Refining a helical minibinder against a moth cardiolipin hydrolase

The target is a mitochondrial cardiolipin hydrolase from Pyraloidea, a group of moths, and the sequence used here may be a single domain of the protein. The binding site is built around a pair of target helices, with neighboring loops and strands at its edge. The binder is a helical miniprotein of 75 residues.

Target sequence: METINWKNTLFIGGTFLCALAYKILRSKKDNMLDSSINEVLFYGAQEESKRKEIGLDNLFCIYYVIAHASRTVDVCVPSLESETITKCLLRVHRKDNMQVRVAVHKSNQLDNLMLLIDQGIEVKVVESTEPIEHEFILIDASENLDVGMAIIGSLDYETTRVNCNRDTTFLTSKPCVVSILKKEFDRIWHETPETIRRAIELDQEE

Starting binder: MSALMDYILDFLVFIADADDEEEEDALFELEEKAAYIVEEGIEDPEEVERIYERFLEFLESMKPYRPILRRRRRR

Computed backbone of the complex, before any changes:
Amino acid sequence: METINWKNTLFIGGTFLCALAYKILRSKKDNMLDSSINEVLFYGAQEESKRKEIGLDNLFCIYYVIAHASRTVDVCVPSLESETITKCLLRVHRKDNMQVRVAVHKSNQLDNLMLLIDQGIEVKVVESTEPIEHEFILIDASENLDVGMAIIGSLDYETTRVNCNRDTTFLTSKPCVVSILKKEFDRIWHETPETIRRAIELDQEE
Amino acid sequence: MSALMDYILDFLVFIADADDEEEEDALFELEEKAAYIVEEGIEDPEEVERIYERFLEFLESMKPYRPILRRRRRR
């Protein structure tokens, strides 16, 4: 069976100065390597007067990346403590055709989880002997498309505190990284029963 | 600064699929919301101005990356 190569078909009739245009088109081809995003955000440890500004820039960057989700956001953290991330998830969840999933091992505040659940965000609490210690967010990760991004690192963001501590966050669109993390998220998600709803119901009955 | 940051997040979610004219209009609306926060005494005027000005600089710095991010989202 002949493999369809649409770009070769387009160039069969090419002539003249098209050799340069072909070279430009080839370098402009939507190549994950050429259009990949790989960024490291550094927090803290700079001039004290600049710590808040750098933290704010990094927060804007995180917001920007999450806000550009078009289909899915998958969050895996030991505990979702950030009001900032919670608000971001709530906003993105309102978009049409958006699925937001949150996997935690434990949360210190049931109120934050109830907020997400009440708004229709899927939340699972892993209570098994295998603790979640992952901290990552996957954006538009799909096994069929190489368009996803991963945010890896500390996800305890607050505008007044966490953005001033020495820390790092890695942003990547590299397909092999996103794919591996997606497989791990899916494993956790499908293996975790829904135990938090029962615990919440018991607390509310008292 | 939770009120201004909330409006900034709403703005970012809106412009993810907006054209240039829609983004410009949304930016005027964000400016009006920042002014409202100051007029109503909800947040410190100096902090509102600092965050808003920093956000405008951030938006400008993201222009080179915007075409890349939009291609990755869909069509």

All structures and binding outcomes here come from computation, and none is measured.

In the starting model, the binder's first and third helices lie against a target helix bearing Leu56, Phe60, Tyr63, Tyr64 and His68. The binder's first helix also reaches target Lys87 and Arg91, while the end of its third extends to target Ile37 and Val147. Each mutant carries one replacement and is compared with the current lead, the best design so far, which at first is the starting binder.

Asp10Phe has no appreciable effect on predicted binding. Asp10, in the binder's first helix, forms a salt bridge with target Arg91. Phenylalanine gives up the charge pairing but still rests against the arginine, while nearby binder residues gain some contacts and lose others. The salt bridge appears dispensable, and the current lead stays as it is.

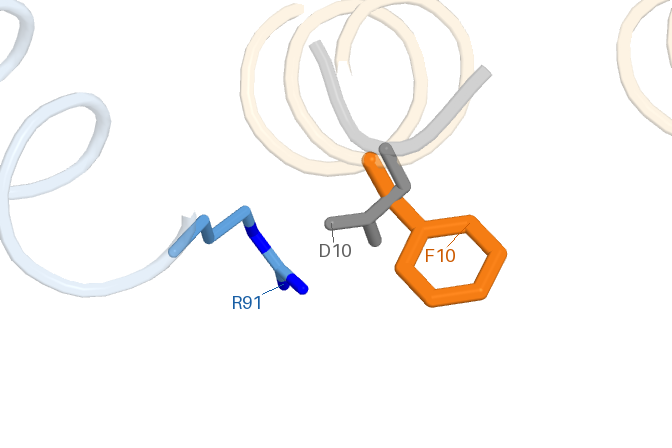
Asp10Phe beside target Arg91, with the old side chain in gray, the new one in orange and target residues in blue. Dashes in these pictures mark polar contacts in a single prediction; only those that persist from model to model count as bonds in the text.

The Arg73Tyr variant is thought to leave this binder about as able to bind the target. Near the end of the third helix, Arg73 only grazes target His68, Ala69 and Ser70. Tyrosine settles against Ser70, but the binder moves and its Asp6 loses a salt bridge to target Arg91. Gain and loss may cancel, and Arg73 is retained.

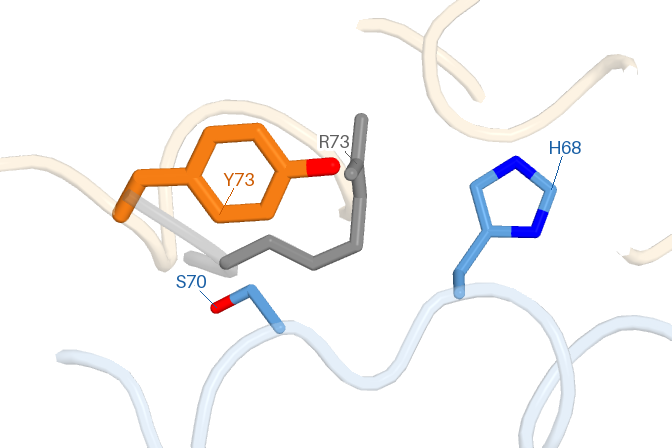
Arg73Tyr near target His68 and Ser70, with the old binder overlaid on the new pose.

If we introduce Met62Phe, we can expect steady binding. Met62, in the third helix, touches target Tyr64, and phenylalanine keeps that contact while adding target Cys61. Either hydrophobic side chain seems to serve here, so the current lead keeps its methionine.

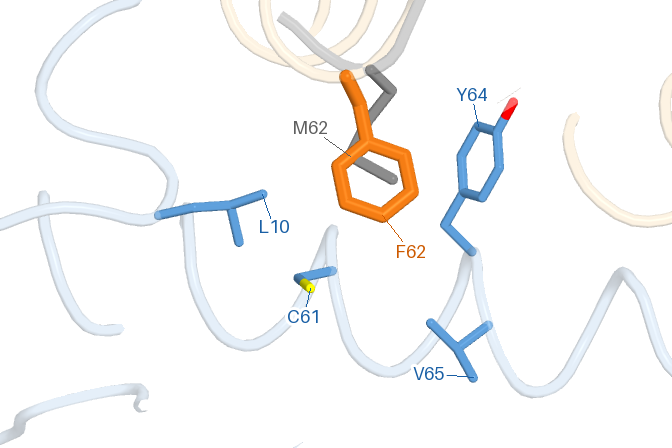
Met62Phe with target Leu10, Cys61, Tyr64 and Val65, the old binder superposed on the new pose.

Leu69Phe improves predicted binding. Leu69, farther along the third helix, lies against target Ile37 and Tyr64. Phenylalanine holds both and also reaches target Val65, His68 and Met149. These residues form a largely hydrophobic pocket, which the broad ring probably fills more completely than leucine can. This mutant becomes the current lead, and Phe69 is carried forward.

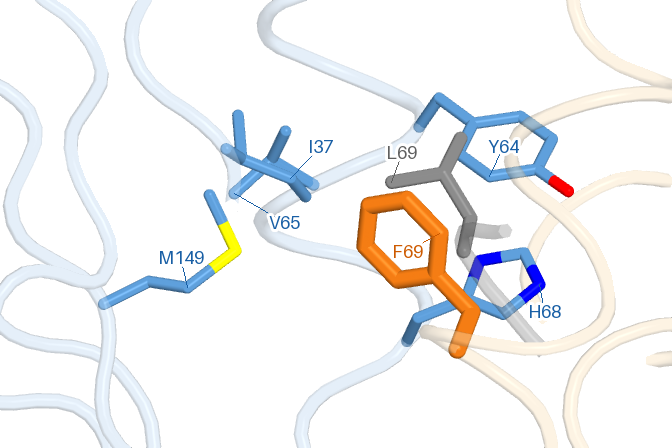
Leu69Phe among target Ile37, Tyr64, Val65, His68 and Met149.

The Phe69Tyr variant is predicted to be less able to bind the target. Tyrosine still meets target Ile37, Tyr64, His68 and Met149, but loses Val65. The binder also repositions, bringing its Arg73 onto target Ser70 and taking its Met1 off the target. A buried hydroxyl is costly without a hydrogen bond partner, which may be the trouble here. Together, leucine, phenylalanine and tyrosine suggest a pocket that prefers a large, wholly nonpolar side chain. Phe69 stays.

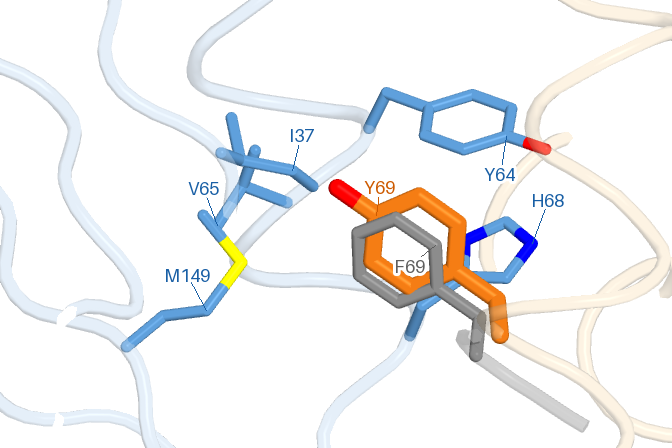
Phe69Tyr with target Ile37, Tyr64, Val65, His68 and Met149.

With Met1Ser, the model shows essentially steady binding. Met1, at the binder's tip, lies across target Tyr63, Thr84 and Lys87, whereas serine makes no lasting contact. Binder Met5 also lets go of target Leu56 and Leu59. Chain ends are often mobile, which could explain why these losses matter so little. The current lead is unchanged.

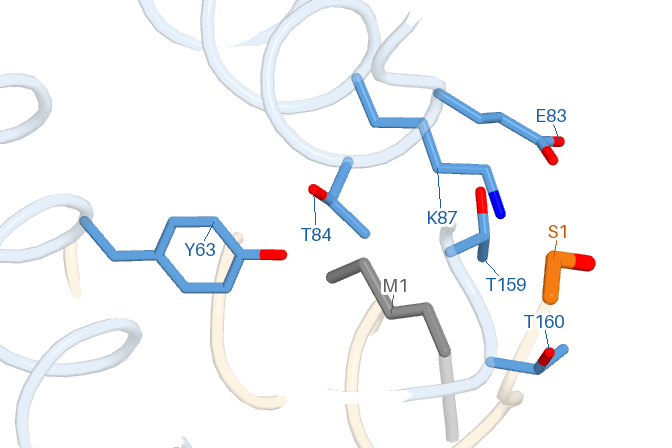
Met1Ser near target Tyr63, Glu83, Thr84, Lys87, Thr159 and Thr160.

Arg70Gln makes no real difference to computed binding. Although this position is next to Phe69 in the third helix, neither arginine nor glutamine engages the target consistently. The binder shifts and its Arg50 loses a salt bridge to target Glu53, at no evident cost. The replacement is not kept.

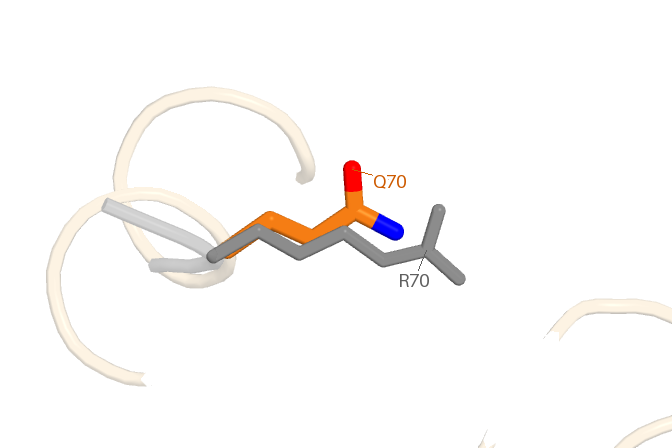
Arg70Gln, with no target residue near enough to be drawn.

The Asp6Gln variant is expected to bind the target about as well as the current lead. Asp6, in the first helix, pairs its charge with target Lys87 and Arg91, while glutamine offers just a hydrogen bond to Arg91. As the binder resettles, its Arg72 gains a hydrogen bond to target Ser173. Exposed salt bridges compete with water and often contribute little, which would fit both this mutant and Asp10Phe. Asp6 remains.

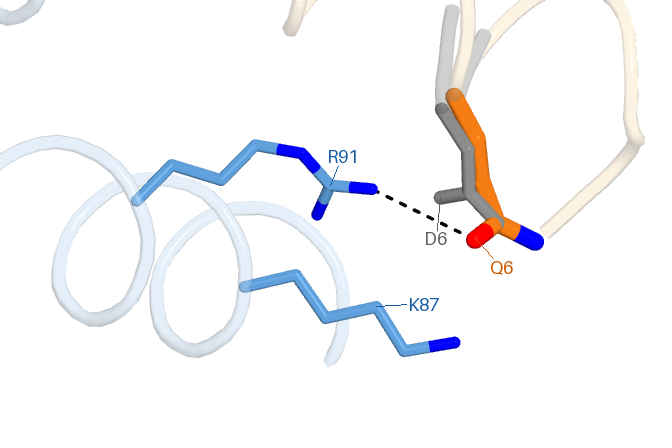
Asp6Gln beside target Lys87 and Arg91.

If we introduce Ala16Met, the prediction is looser binding. Ala16, in the first helix, sits against target His68. Methionine extends to target Tyr64 and Ala67 as well, but the binder is displaced. Its Met1 and Arg50 lose contacts, although Arg72 and Arg75 gain some. A plausible reading is that the helices approach too closely here for a long side chain, so the added contact reflects crowding. The alanine is kept.

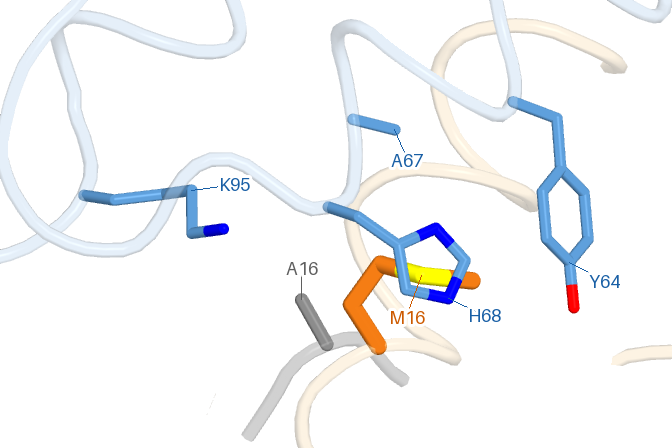
Ala16Met with target Tyr64, Ala67, His68 and Lys95.

Phe58Leu leaves predicted binding much as it is. Phe58, in the third helix, covers target Phe60, Cys61 and Tyr64, and leucine reaches the same residues. The binder adjusts so that its Ile15, Ile51 and Leu59 gain contacts while Met1 and Met5 lose some. Hydrophobic cover seems sufficient here, with or without a ring. The current lead retains Phe58.

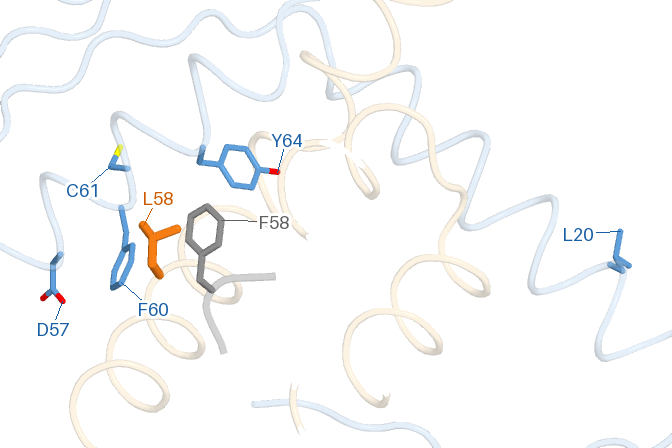
Phe58Leu with target Leu20, Asp57, Phe60, Cys61 and Tyr64.

The Tyr65Asp variant is computed to leave this binder less able to bind the target. In the current lead, Tyr65 of the third helix lies against target Lys23 and makes hydrogen bonds to that residue's backbone and to target Glu39. Aspartate loses these and ends up by target Arg26, Ser27 and the like-charged Asp30. The binder moves, with its Ile68 leaving target Ser35 and its Phe69 leaving Ile37. Loss of the tyrosine's interactions and charge repulsion may both contribute. Tyr65 stays.

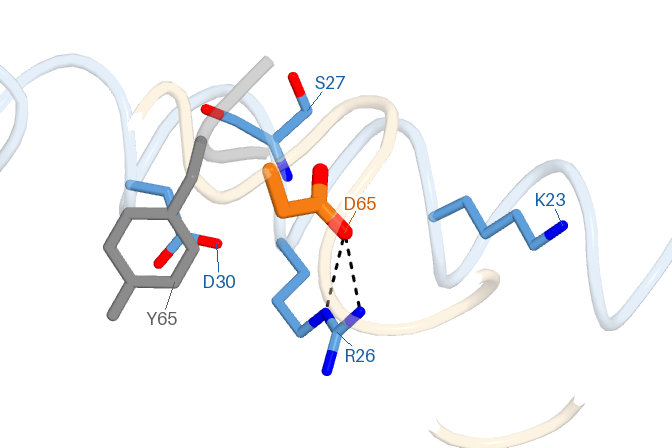
Tyr65Asp near target Lys23, Arg26, Ser27 and Asp30, with the old binder overlaid on the new pose.

On introducing Val13Ile, we expect binding to hold steady. Val13, in the first helix, touches target Ala67 and Lys95, and the slightly longer isoleucine adds target Arg91 and Val92. With the accompanying movement, binder Arg72 gains hydrogen bonds and Arg50 loses its salt bridge. There appears to be room for an extra carbon but little reward for it, and valine is retained.

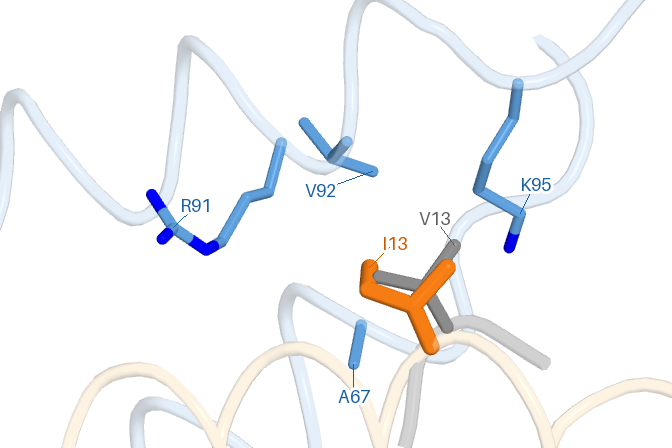
Val13Ile among target Ala67, Arg91, Val92 and Lys95.

Ser61Ala has no clear effect on modelled binding. Ser61, in the third helix, touches target Leu20, outside the main site. Alanine has no consistent partner, and the binder shifts enough for its Met1 to leave target Thr84. These contacts look incidental, and the current lead stands.

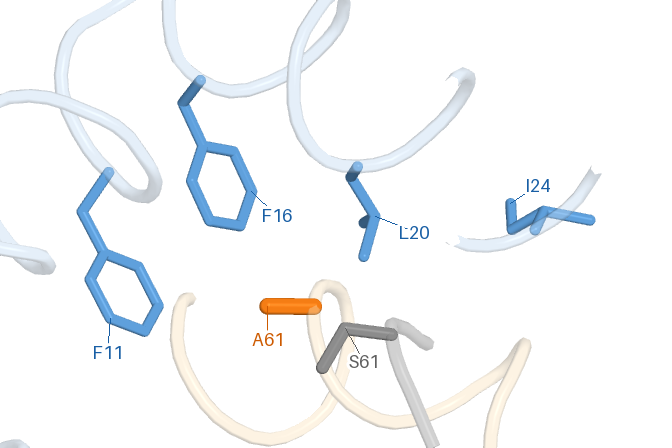
Ser61Ala near target Phe11, Phe16, Leu20 and Ile24.

The Leu9Lys variant is thought to be less able to bind the target. Leu9, in the first helix, fits between the two target helices, touching Tyr63, Lys87, Cys88 and Arg91. Lysine loses Cys88 and the binder moves, though its Arg66 gains a hydrogen bond to target His68. The likely problem is that a positive charge now occupies a hydrophobic groove flanked by the positive Lys87 and Arg91. Leu9 is kept.

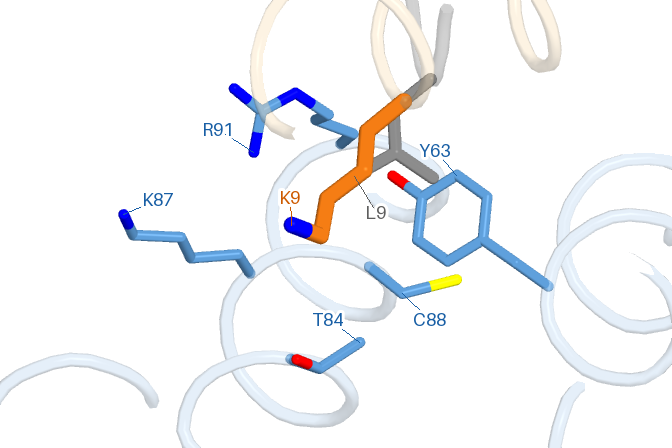
Leu9Lys with target Tyr63, Thr84, Lys87, Cys88 and Arg91.

If we introduce Ile51Phe, the model gives tighter binding. In the current lead, Ile51, early in the third helix, only brushes target Leu56 and Phe60. Phenylalanine makes firm contact with both and extends to target Thr159. The first helix also resettles: binder Met1 loses contacts, Ser2 forms a hydrogen bond to target Lys87, and Met5 and Leu9 meet target Thr84. The ring probably spans a gap that isoleucine leaves open over this hydrophobic patch. The mutant becomes the current lead, carrying both Phe51 and Phe69.

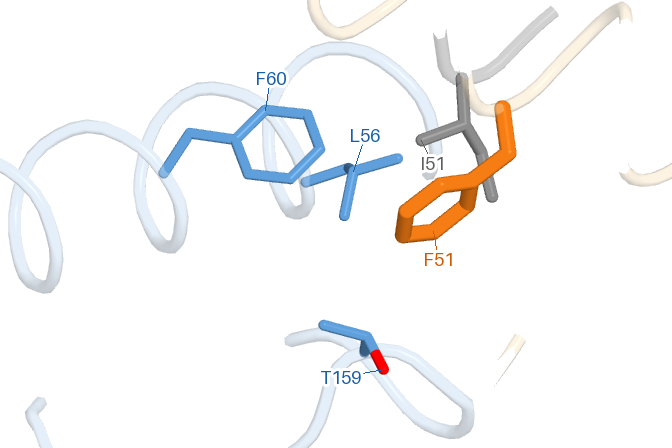
Ile51Phe with target Leu56, Phe60 and Thr159.

Tyr65Lys weakens predicted binding. Binder Tyr65 now rests against target Glu39 and donates a hydrogen bond to it. Lysine turns this into a salt bridge, but the binder shifts. Its Arg72 loses hydrogen bonds to the backbone of target Val147 and Gly148, and its Arg73 loses one to the backbone of His68. Since both a negative and a positive replacement fare worse, the neutral tyrosine may help seat this end of the helix in a way that charge pairing cannot. Tyr65 remains.

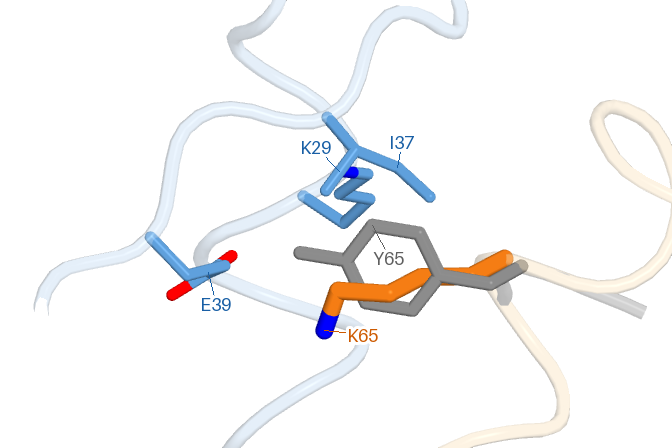
Tyr65Lys near target Lys29, Ile37 and Glu39, with the old binder superposed on the new pose.

The best design overall is Ile51Phe/Leu69Phe. It is predicted to bind far better than the starting binder, and its interface is modelled with confidence.

Final binder: MSALMDYILDFLVFIADADDEEEEDALFELEEKAAYIVEEGIEDPEEVERFYERFLEFLESMKPYRPIFRRRRRR

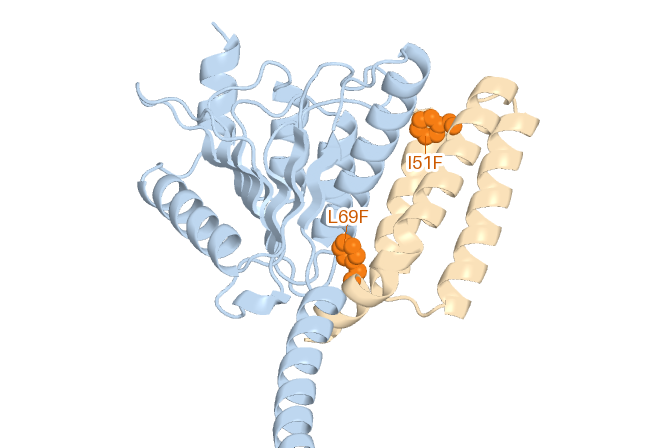
The final complex, with the target in pale blue, the binder in pale orange and the side chains that differ from the start as orange spheres.

Against this target, the predictions favor a hydrophobic interface with a phenylalanine toward each end of the binder's third helix. Phe51 covers target Leu56, Phe60 and Thr159, and Phe69 fills the pocket of target Ile37, Tyr64, Val65, His68 and Met149. Between them, binder position 58 accepts phenylalanine or leucine, and position 62 methionine or phenylalanine, while position 65 does best with tyrosine beside target Glu39. In the binder's first helix, the predictions favor leucine at position 9, between the target helices, valine or isoleucine at 13, and a small alanine at 16, against target His68.

Binder Met5, Leu12, Phe55 and Ile68 add nonpolar contact, Arg54 pairs with target Glu53 and Asp57, and Arg72 bonds to the target backbone, but none of these is tested by replacement. Binder positions 1, 6, 10, 61, 70 and 73 each tolerate the one change tried. The models argue against a hydroxyl on the ring at 69, a long side chain at 16, a positive charge at 9 and either charge at 65. Extra contacts or a new salt bridge do not by themselves improve predicted binding, and the gains come where a nonpolar ring meets hydrophobic target surface that a smaller side chain leaves partly uncovered.